# Engineering a nanobody against a bacterial DUF3088 domain-containing protein

Target sequence: MAAKDRLFVLDIDYADPAFAPRRFYCKDSVTVEGLLALFPERAGHIELVRVPWPRPRAAVVEALGEANQNLPALAFAEGGFANDIEAVLAALHTRHGFPERHP

Starting nanobody, numbered sequentially along the chain: QVQLQESGGGLVQPGGSLRLSCAASGSDFSRAMVGWYRQPPGKQREWVATIFSERVFTYADSVKGRFAISRDNAKNTVYLQMNDLKPEDTAVYYCNAVRLGEQSWGQGTQVTVSS

The predicted pose of the binder on its target:
């Protein structure tokens, strides 16, 4: 079975001890997870991995290295990754057929 | 189907530079995600760099600061500028294009950095 691309996102609704008791979401993680939710046939080709906010983000470190923990990130089955939101959205479009973000 | 042809490889001294080209024929290359990969002697293929647009690209940690990926959509070509070359950069370099969910690979170009 061929390996899938893996999409790492921050869990929705997390705390940051510096801002207790406030709760947050990552705007970019919500955006990409929203695309997966709205296009389930396309999403079926991607392994979604939800990651707790605190660093170190072990699953991300193992896959992309300690220097590359910014999320969301898309790890390609053939090697390489995108972890800038513009690159992630572009890769979702070109690799998996999701619509482009309206400019 | 996009067809890809790499060029620009050769023999170079350590510390030298080369520019690789990945030229495409066929459909709209400007909308493709293009990556460079390399296969060192006796090792598995490894990722080098990917370009998503003229201004959006990523690099493997081992080449950051030394290699630069760019594209010229008018020429349907992606470049890899390789500076400060080291013996460990010796490999066959391949380009890969992904568009509409389909991948195309070039035939490869040999880069040899003599020790």
């Amino acid at each position: 079975m061929a390996a899938k691309d893996r999409l790492f996102v921050l869990d929705i609704d997390y705390a940051d001890p510096a801002f207790a008791p406030r709760r947050f979401y990552c705007k970019d993680s919500v955006t990409v997870e929203g695309l997966l939710a709205l296009f389930p046939e396309r999403a079926g080709h991607i392994e979604l991995v939800r990651v707790p906010w605190p660093r170190p983000r072990a699953a991300v470190v193992e896959a992309l290295g300690e220097a590359n923990q910014n999320l969301p990130a898309l790890a390609f089955a053939e090697g390489g990754f995108a972890n800038d939101i513009e690159a992630v959205l572009a890769a979702l479009h070109t690799r998996h057929g999701f619509p482009e973000r309206h400019p | 189907q996009v067809q890809l042809q790499e060029s620009g490889g050769g023999l170079v001294q350590p510390g030298g530079s080369l520019r690789l080209s990945c030229a495409a024929s066929g459909s709209d290359f400007s909308r493709a995600m293009v990556g460079w990969y390399r296969q060192p002697p006796g090792k598995q293929r490894e990722w080098v760099a990917t370009i998503f647009s003229e201004r959006v690209f990523t690099y493997a940690d081992s080449v950051k600061g030394r290699f630069a990926i760019s594209r010229d959509n008018a020429k349907n070509t992606v470049y890899l500028q390789m500076n400060d070359l080291k013996p460990e950069d010796t490999a066959v370099y391949y380009c890969n294009a992904v568009r509409l969910g389909e991948q195309s690979w070039g035939q490869g170009t040999q880069v040899t950095v003599s020790s």

All structures and binding effects described here were computed, and would need to be confirmed by experiment.

## 1. Ser53Ala + Val56Ile

Both replacements lay in the nanobody's CDR2, where Ser53 made no lasting target contact and Val56 rested against the target's helical Glu86 and Ala87. Predicted affinity was essentially unchanged, and the starting design remained the parent sequence. Ile56 met the same residues and Ala53 stayed free, although binder Met33 lost contact with target Ala91. The extra carbon at position 56 apparently added little.

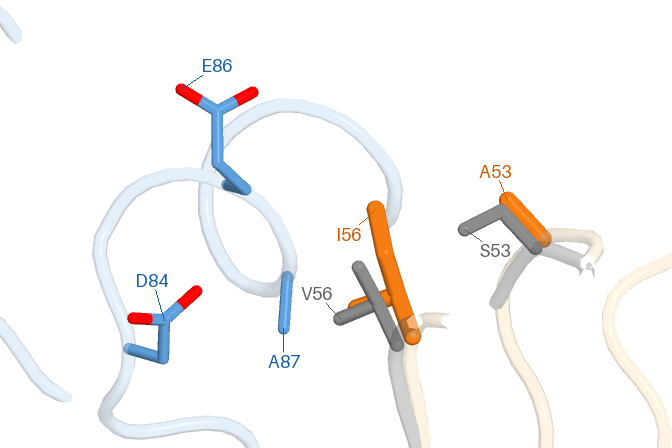
Val56Ile and Ser53Ala, with old side chains in gray, new ones in orange, and target Asp84, Glu86 and Ala87 in blue. The close-ups each come from a single predicted structure, whose polar contacts are dashed; the text follows the consensus of the predictions, so the two can differ.

## 2. Met33Trp + Leu100Asn

Met33 in CDR1 lay against target Phe76, Ala91 and Arg95, while Leu100 in CDR3 shared a backbone hydrogen bond with target Thr94. This candidate had far lower predicted affinity. It could not be placed reliably on the target, so crowding by the bulky tryptophan was only a possible explanation.

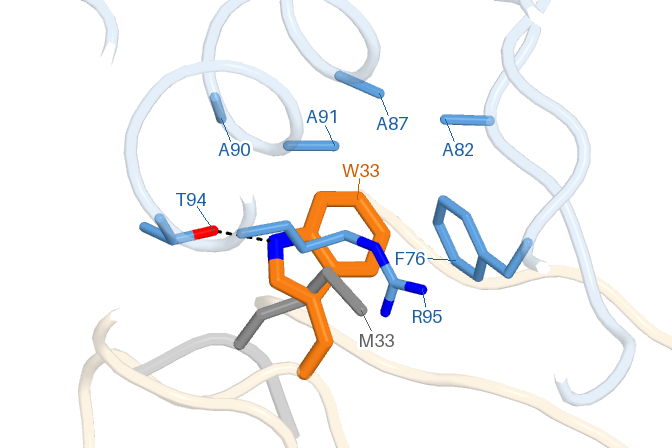
Met33Trp, shown with target residues including Phe76, Ala91 and Arg95.

## 3. Thr50Lys + Phe52Ser

In CDR2, Thr50 grazed target Phe76, and Phe52 covered a hydrophobic patch formed by target Phe76, Ala82, Ala87 and Ala91. The replacements were expected to hurt binding severely. No dependable complex emerged, but removing an aromatic ring and bringing a charge near a nonpolar surface could each have been costly.

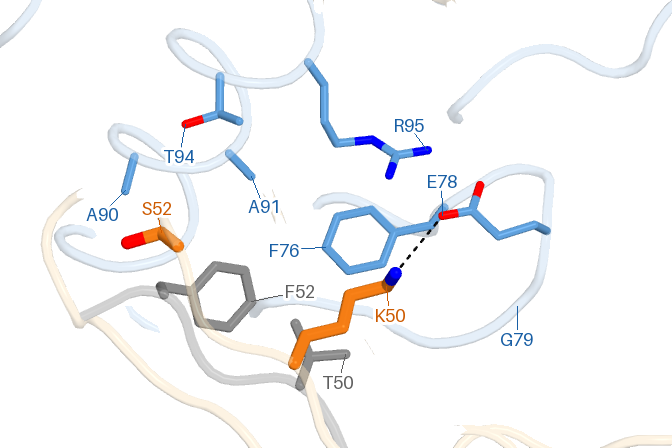
Phe52Ser and Thr50Lys, with target residues including Phe76, Glu78 and Ala91.

## 4. Val98Glu + Arg99Lys

Within CDR3, Val98 leaned on target Arg95 and Arg99 brushed target Thr94. Predicted affinity was lower than for the parent sequence. Glutamate can pair with arginine, but the binding geometry was too uncertain to show such a pair or explain the loss.

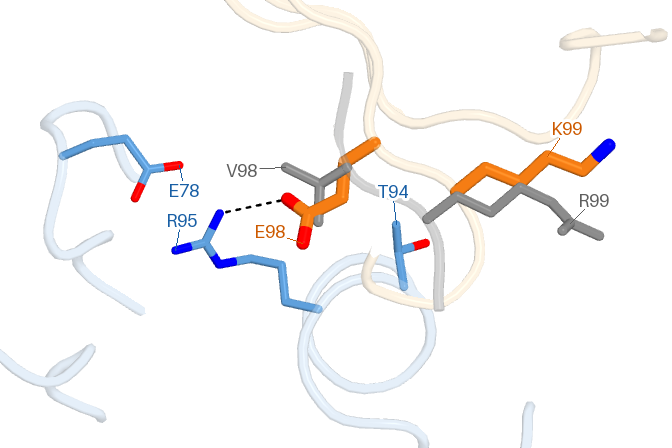
Val98Glu and Arg99Lys, with target Glu78, Thr94 and Arg95.

## 5. Phe52Asn + Gly101Leu

This candidate altered binder Phe52, on the hydrophobic patch, and CDR3 Gly101, whose backbone bonded to that of target Thr94. Predicted affinity fell sharply, and no trustworthy bound arrangement was found. Polar asparagine may have covered the patch poorly, or leucine may have disturbed the loop.

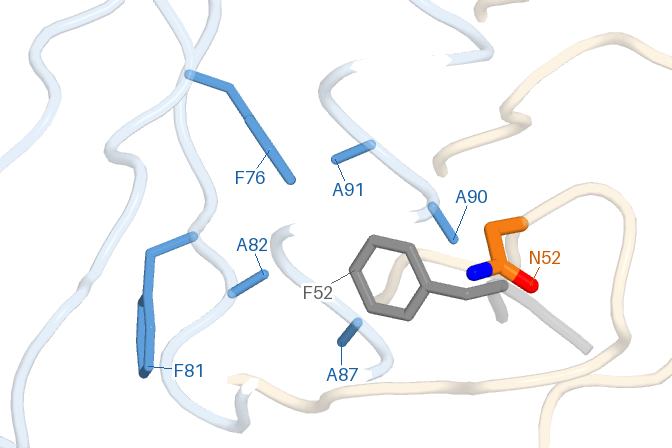
Phe52Asn, with target residues including Phe76, Ala82, Ala87 and Ala91.

## 6. Val56Ile + Val98Ile

Binder Val56 contacted target Glu86 and Ala87, and binder Val98 contacted target Arg95. Enlarging both was expected to hurt binding. The isoleucines kept those partners, but binder Gln103 lost its hydrogen bond to target Glu78. Because Val56Ile had been tolerated in candidate 1, Val98Ile was the likelier cause, perhaps through a shift in CDR3.

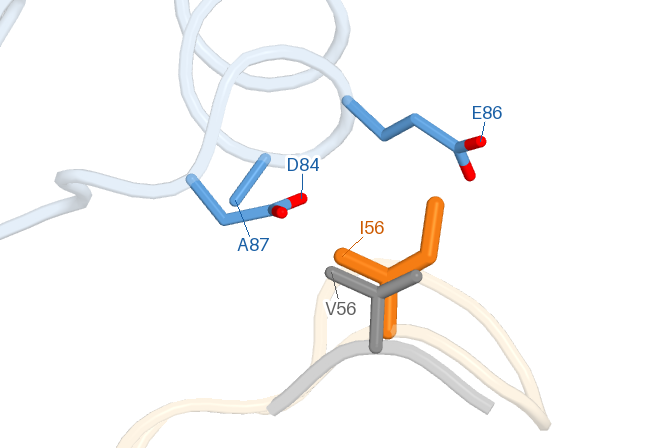
Val56Ile, with target Asp84, Glu86 and Ala87.

## 7. Asn96Ser + Val98Leu

Asn96 in CDR3 made only glancing contact with target Glu78, while nearby Val98 sat against target Arg95. Predicted affinity was much lower. With no reliable model of the complex, the cause remained open, though the result fitted a preference for compact valine at position 98.

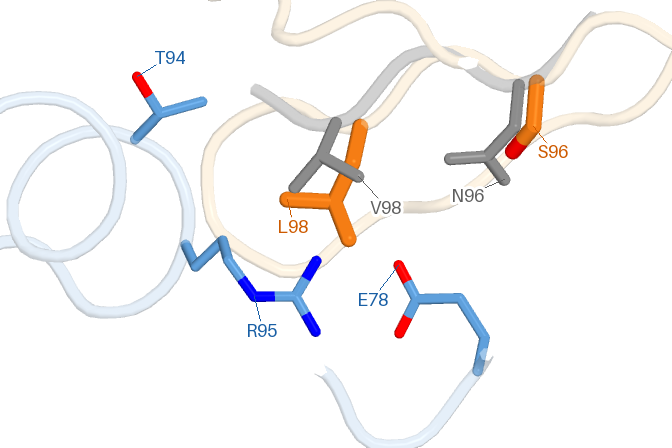
Val98Leu and Asn96Ser, with target Glu78, Thr94 and Arg95.

## 8. Met33Phe + Gly101Glu

Binder Met33 reached target Phe76, Ala91 and Arg95, and binder Gly101 bonded to the backbone of target Thr94. Replacing them was expected to hurt binding greatly. The new contacts could not be established. A rigid ring may have fitted position 33 less well than a flexible chain, but the glutamate could also have been responsible.

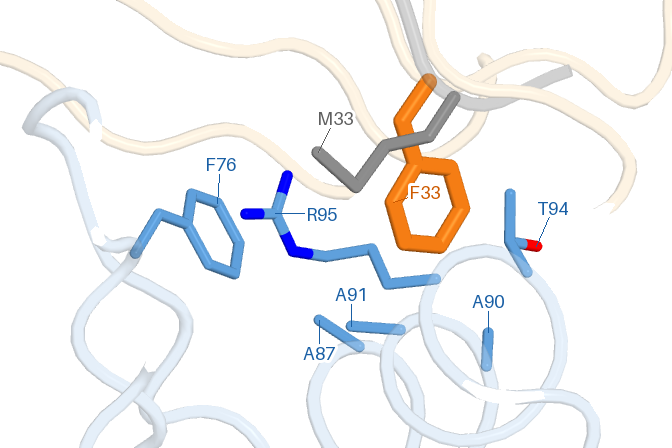
Met33Phe, with target residues including Phe76, Ala91 and Arg95.

## 9. Thr58Val + Leu100Gln

Thr58 in CDR2 hydrogen-bonded to the backbone of target Phe81, and binder Leu100 to that of target Thr94. Predicted affinity stayed about level, so the parent sequence was retained. Val58 lay against target Phe81, possibly offsetting the lost bond with nonpolar contact. Gln100 preserved its bond, which involved only main-chain atoms.

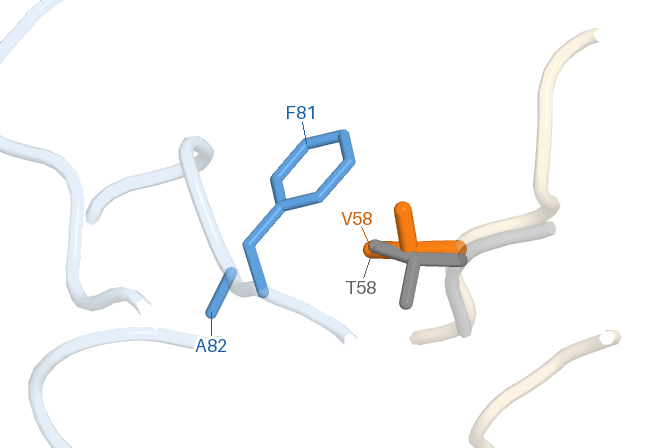
Thr58Val, with target Phe81 and Ala82.

## 10. Asn96Thr + Arg99Ser

Binder Asn96 and Arg99 skimmed target Glu78 and Thr94, respectively. The candidate's predicted affinity was lower. Thr96 had no persistent contact, Ser99 still grazed target Thr94, and binder Leu100 lost its backbone bond to that residue. Residues with little direct contact may therefore have helped position the loop.

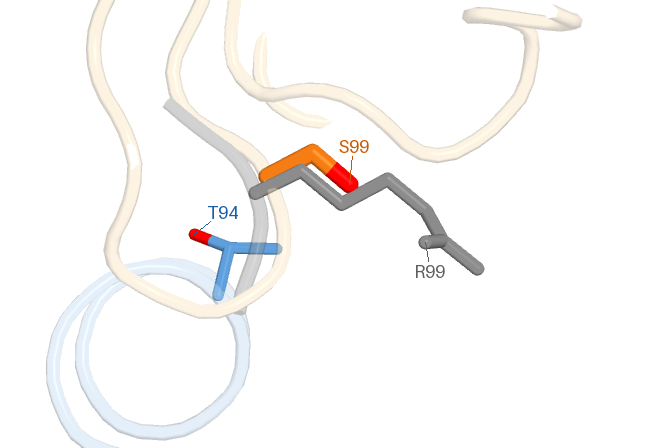
Arg99Ser, with target Thr94.

## 11. Met33Trp + Phe52Met

Binder Met33 and Phe52 shared target Phe76 and Ala91 among their partners. Changing both gave far lower predicted affinity and no credible bound structure. Keeping these side chains hydrophobic was apparently insufficient, suggesting that shape mattered at one or both sites.

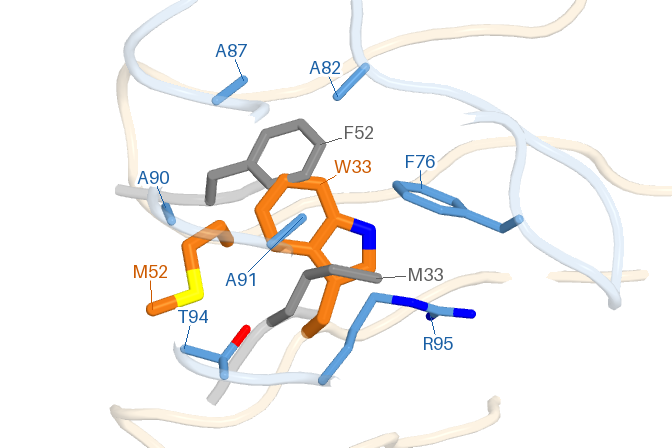
Met33Trp and Phe52Met, with target residues including Phe76, Ala82, Ala91 and Arg95.

## 12. Arg99Trp + Gln103His

In CDR3, Arg99 lightly touched target Thr94, and Gln103 hydrogen-bonded to target Glu78. Predicted affinity was higher, and this candidate became the parent sequence. Trp99 settled against target Thr94, His103 only brushed target Glu78 and Arg95, and framework Trp105 gained contact with target Glu78. The added aromatic packing may have outweighed the lost hydrogen bond, although neither replacement was tested alone.

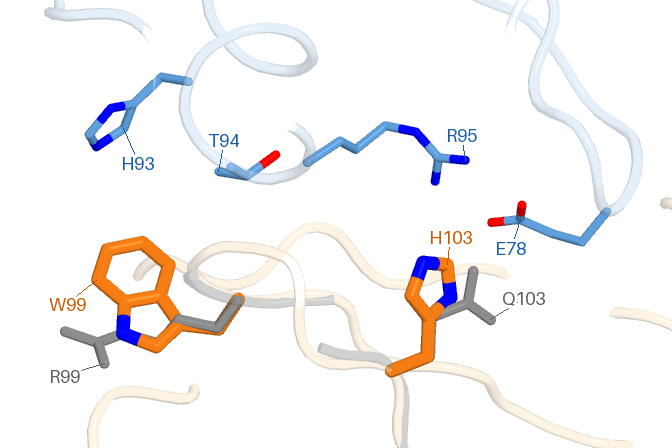
Gln103His and Arg99Trp, with target Glu78, His93, Thr94 and Arg95.

## 13. Met33Glu + Trp99Tyr

Binder Met33 still contacted target Phe76, Ala91 and Arg95, and binder Trp99 rested on target Thr94. The pair of replacements was expected to help binding, and both were carried forward.

Glu33 lay against target Thr94 and Arg95, forming a hydrogen bond with the first and a salt bridge with the second. Tyr99 merely grazed target His93 and Thr94. Binder Phe52 exchanged target Phe76 and Ala82 for Ala90, and binder Trp105 lost its contact. The new polar interactions plausibly outweighed these losses and the proximity of Glu33 to the like charge of target Glu78.

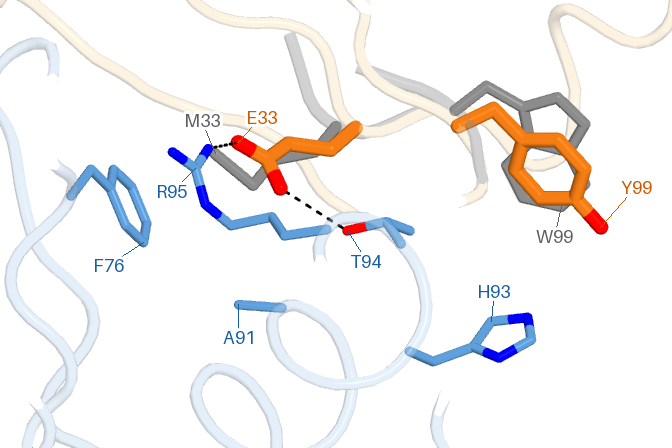
Met33Glu and Trp99Tyr, with target Phe76, Ala91, His93, Thr94 and Arg95.

## 14. Val56Met + Tyr99Asn

Binder Val56 sat on target Glu86 and Ala87, while binder Tyr99 skimmed target His93 and Thr94. Predicted affinity dropped below that of the new parent sequence. Met56 kept the same partners, and Asn99 brushed only target Thr94. Binder Glu33 lost its bond and packing with Thr94 and met target Phe76, while binder Phe52 returned from target Ala90 to Phe76 and Ala82. The weaker hold on Thr94 may have accounted for the decline.

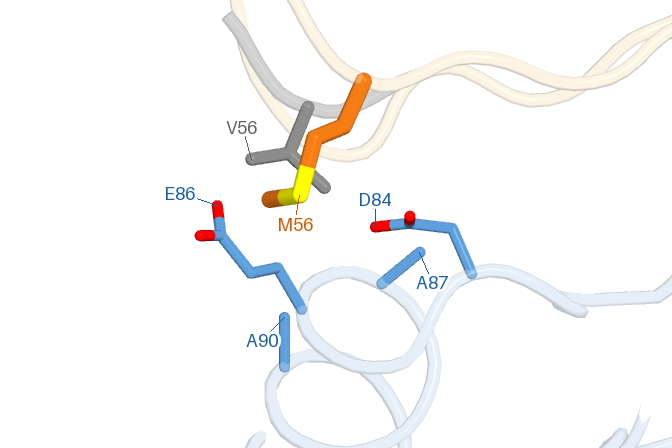
Val56Met, with target Asp84, Glu86, Ala87 and Ala90.

## 15. Tyr99Phe + Gly101Tyr

In the parent sequence, Tyr99 lightly touched target His93 and Thr94, and Gly101 made backbone bonds with target Thr94 and Arg95. The replacements were expected to hurt binding. Tyr101 reached target His45 and His96 but lacked those bonds, Phe99 grazed target Thr94, and binder Glu33 no longer packed against it. The new ring contacts probably failed to repay what was lost.

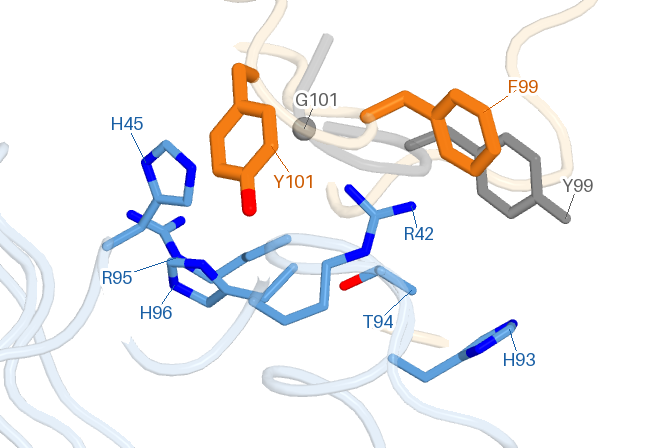
Gly101Tyr and Tyr99Phe, with target residues including His45, Thr94, Arg95 and His96.

## 16. Tyr99Trp + Gly101Arg

The same binder residues changed again: Tyr99, at the edge of target His93 and Thr94, and Gly101, bonded to the target backbone at Thr94 and Arg95. Predicted affinity rose, and both replacements entered the parent sequence.

Trp99 pressed against target Thr94. Arg101 contacted target His45 and His96, as tyrosine had, but retained the backbone bond to target Arg95. Binder Phe52 regained target Phe76 and lost Ala87, and binder His103 settled against target Glu78. Arginine's flexibility may have let it reach the histidines without pulling the backbone away, though tryptophan could also have contributed.

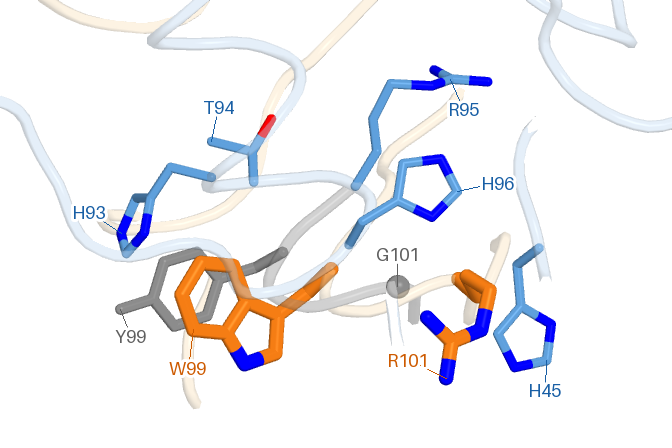
Gly101Arg and Tyr99Trp, with target His45, His93, Thr94, Arg95 and His96.

## 17. Leu100Tyr + Arg101Asn

Binder Leu100 and Arg101 made backbone bonds to target Thr94 and Arg95, respectively, and the arginine also lay along target His45 and His96. Predicted affinity was lower, and the parent sequence was kept. Tyr100 held its bond and added contact with target Gly97, but Asn101 only brushed target Arg95, and binder His103 lost its packing against target Glu78. Asparagine was probably too short to reach the histidines, and the missing backbone bond may have added to the cost.

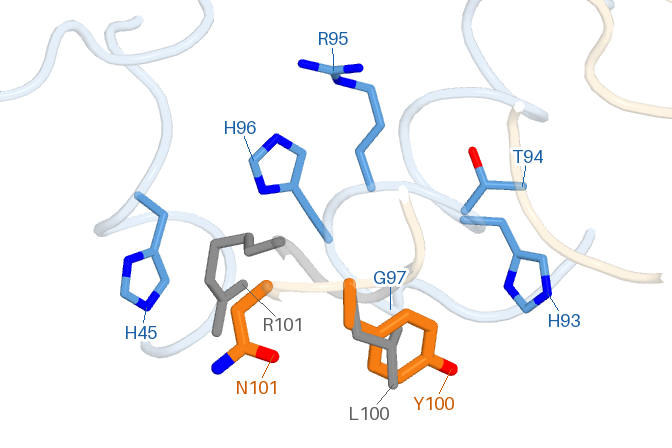
Leu100Tyr and Arg101Asn, with target residues including His45, Thr94, Arg95, His96 and Gly97.

## The final design and the target's preferences

Candidate 16 was the best overall. It carried Met33Glu + Arg99Trp + Gly101Arg + Gln103His, with a confidently modelled interface and far higher predicted affinity than the starting nanobody.

Final sequence: QVQLQESGGGLVQPGGSLRLSCAASGSDFSRAEVGWYRQPPGKQREWVATIFSERVFTYADSVKGRFAISRDNAKNTVYLQMNDLKPEDTAVYYCNAVWLREHSWGQGTQVTVSS

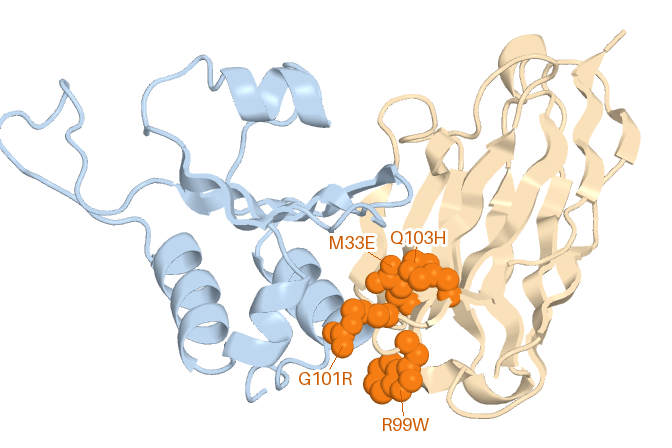
The final complex, with the target in pale blue, the binder in pale orange and the side chains that differ from the start as orange spheres.

Along the target helix bearing Thr94 and Arg95, the predictions favored a mix of polar bonds and packing. The binder supplied acidic Glu33 for the salt bridge, compact Val98 against Arg95 and broad, aromatic Trp99 against Thr94. Its long, flexible Arg101 reached target His45 and His96, while positions 100 and 101 bonded to the target backbone. Because replacements came in pairs, these individual preferences remained inferences.

Elsewhere, the predictions favored keeping aromatic Phe52 of the binder over target Phe76, Ala90 and Ala91. Framework Tyr37 and Trp47, which were never varied, covered the target from Glu78 to Phe81, and binder His103 and Trp105 also met Glu78. Binder positions 56, 58 and 100 appeared more permissive, tolerating isoleucine, valine and glutamine, respectively.

The predictions disfavored candidates that put an aromatic ring at binder position 33, replaced Phe52, Asn96 or Val98, or placed a small polar residue at 99. They also disfavored gaining side-chain contacts at the expense of all backbone bonding at position 101.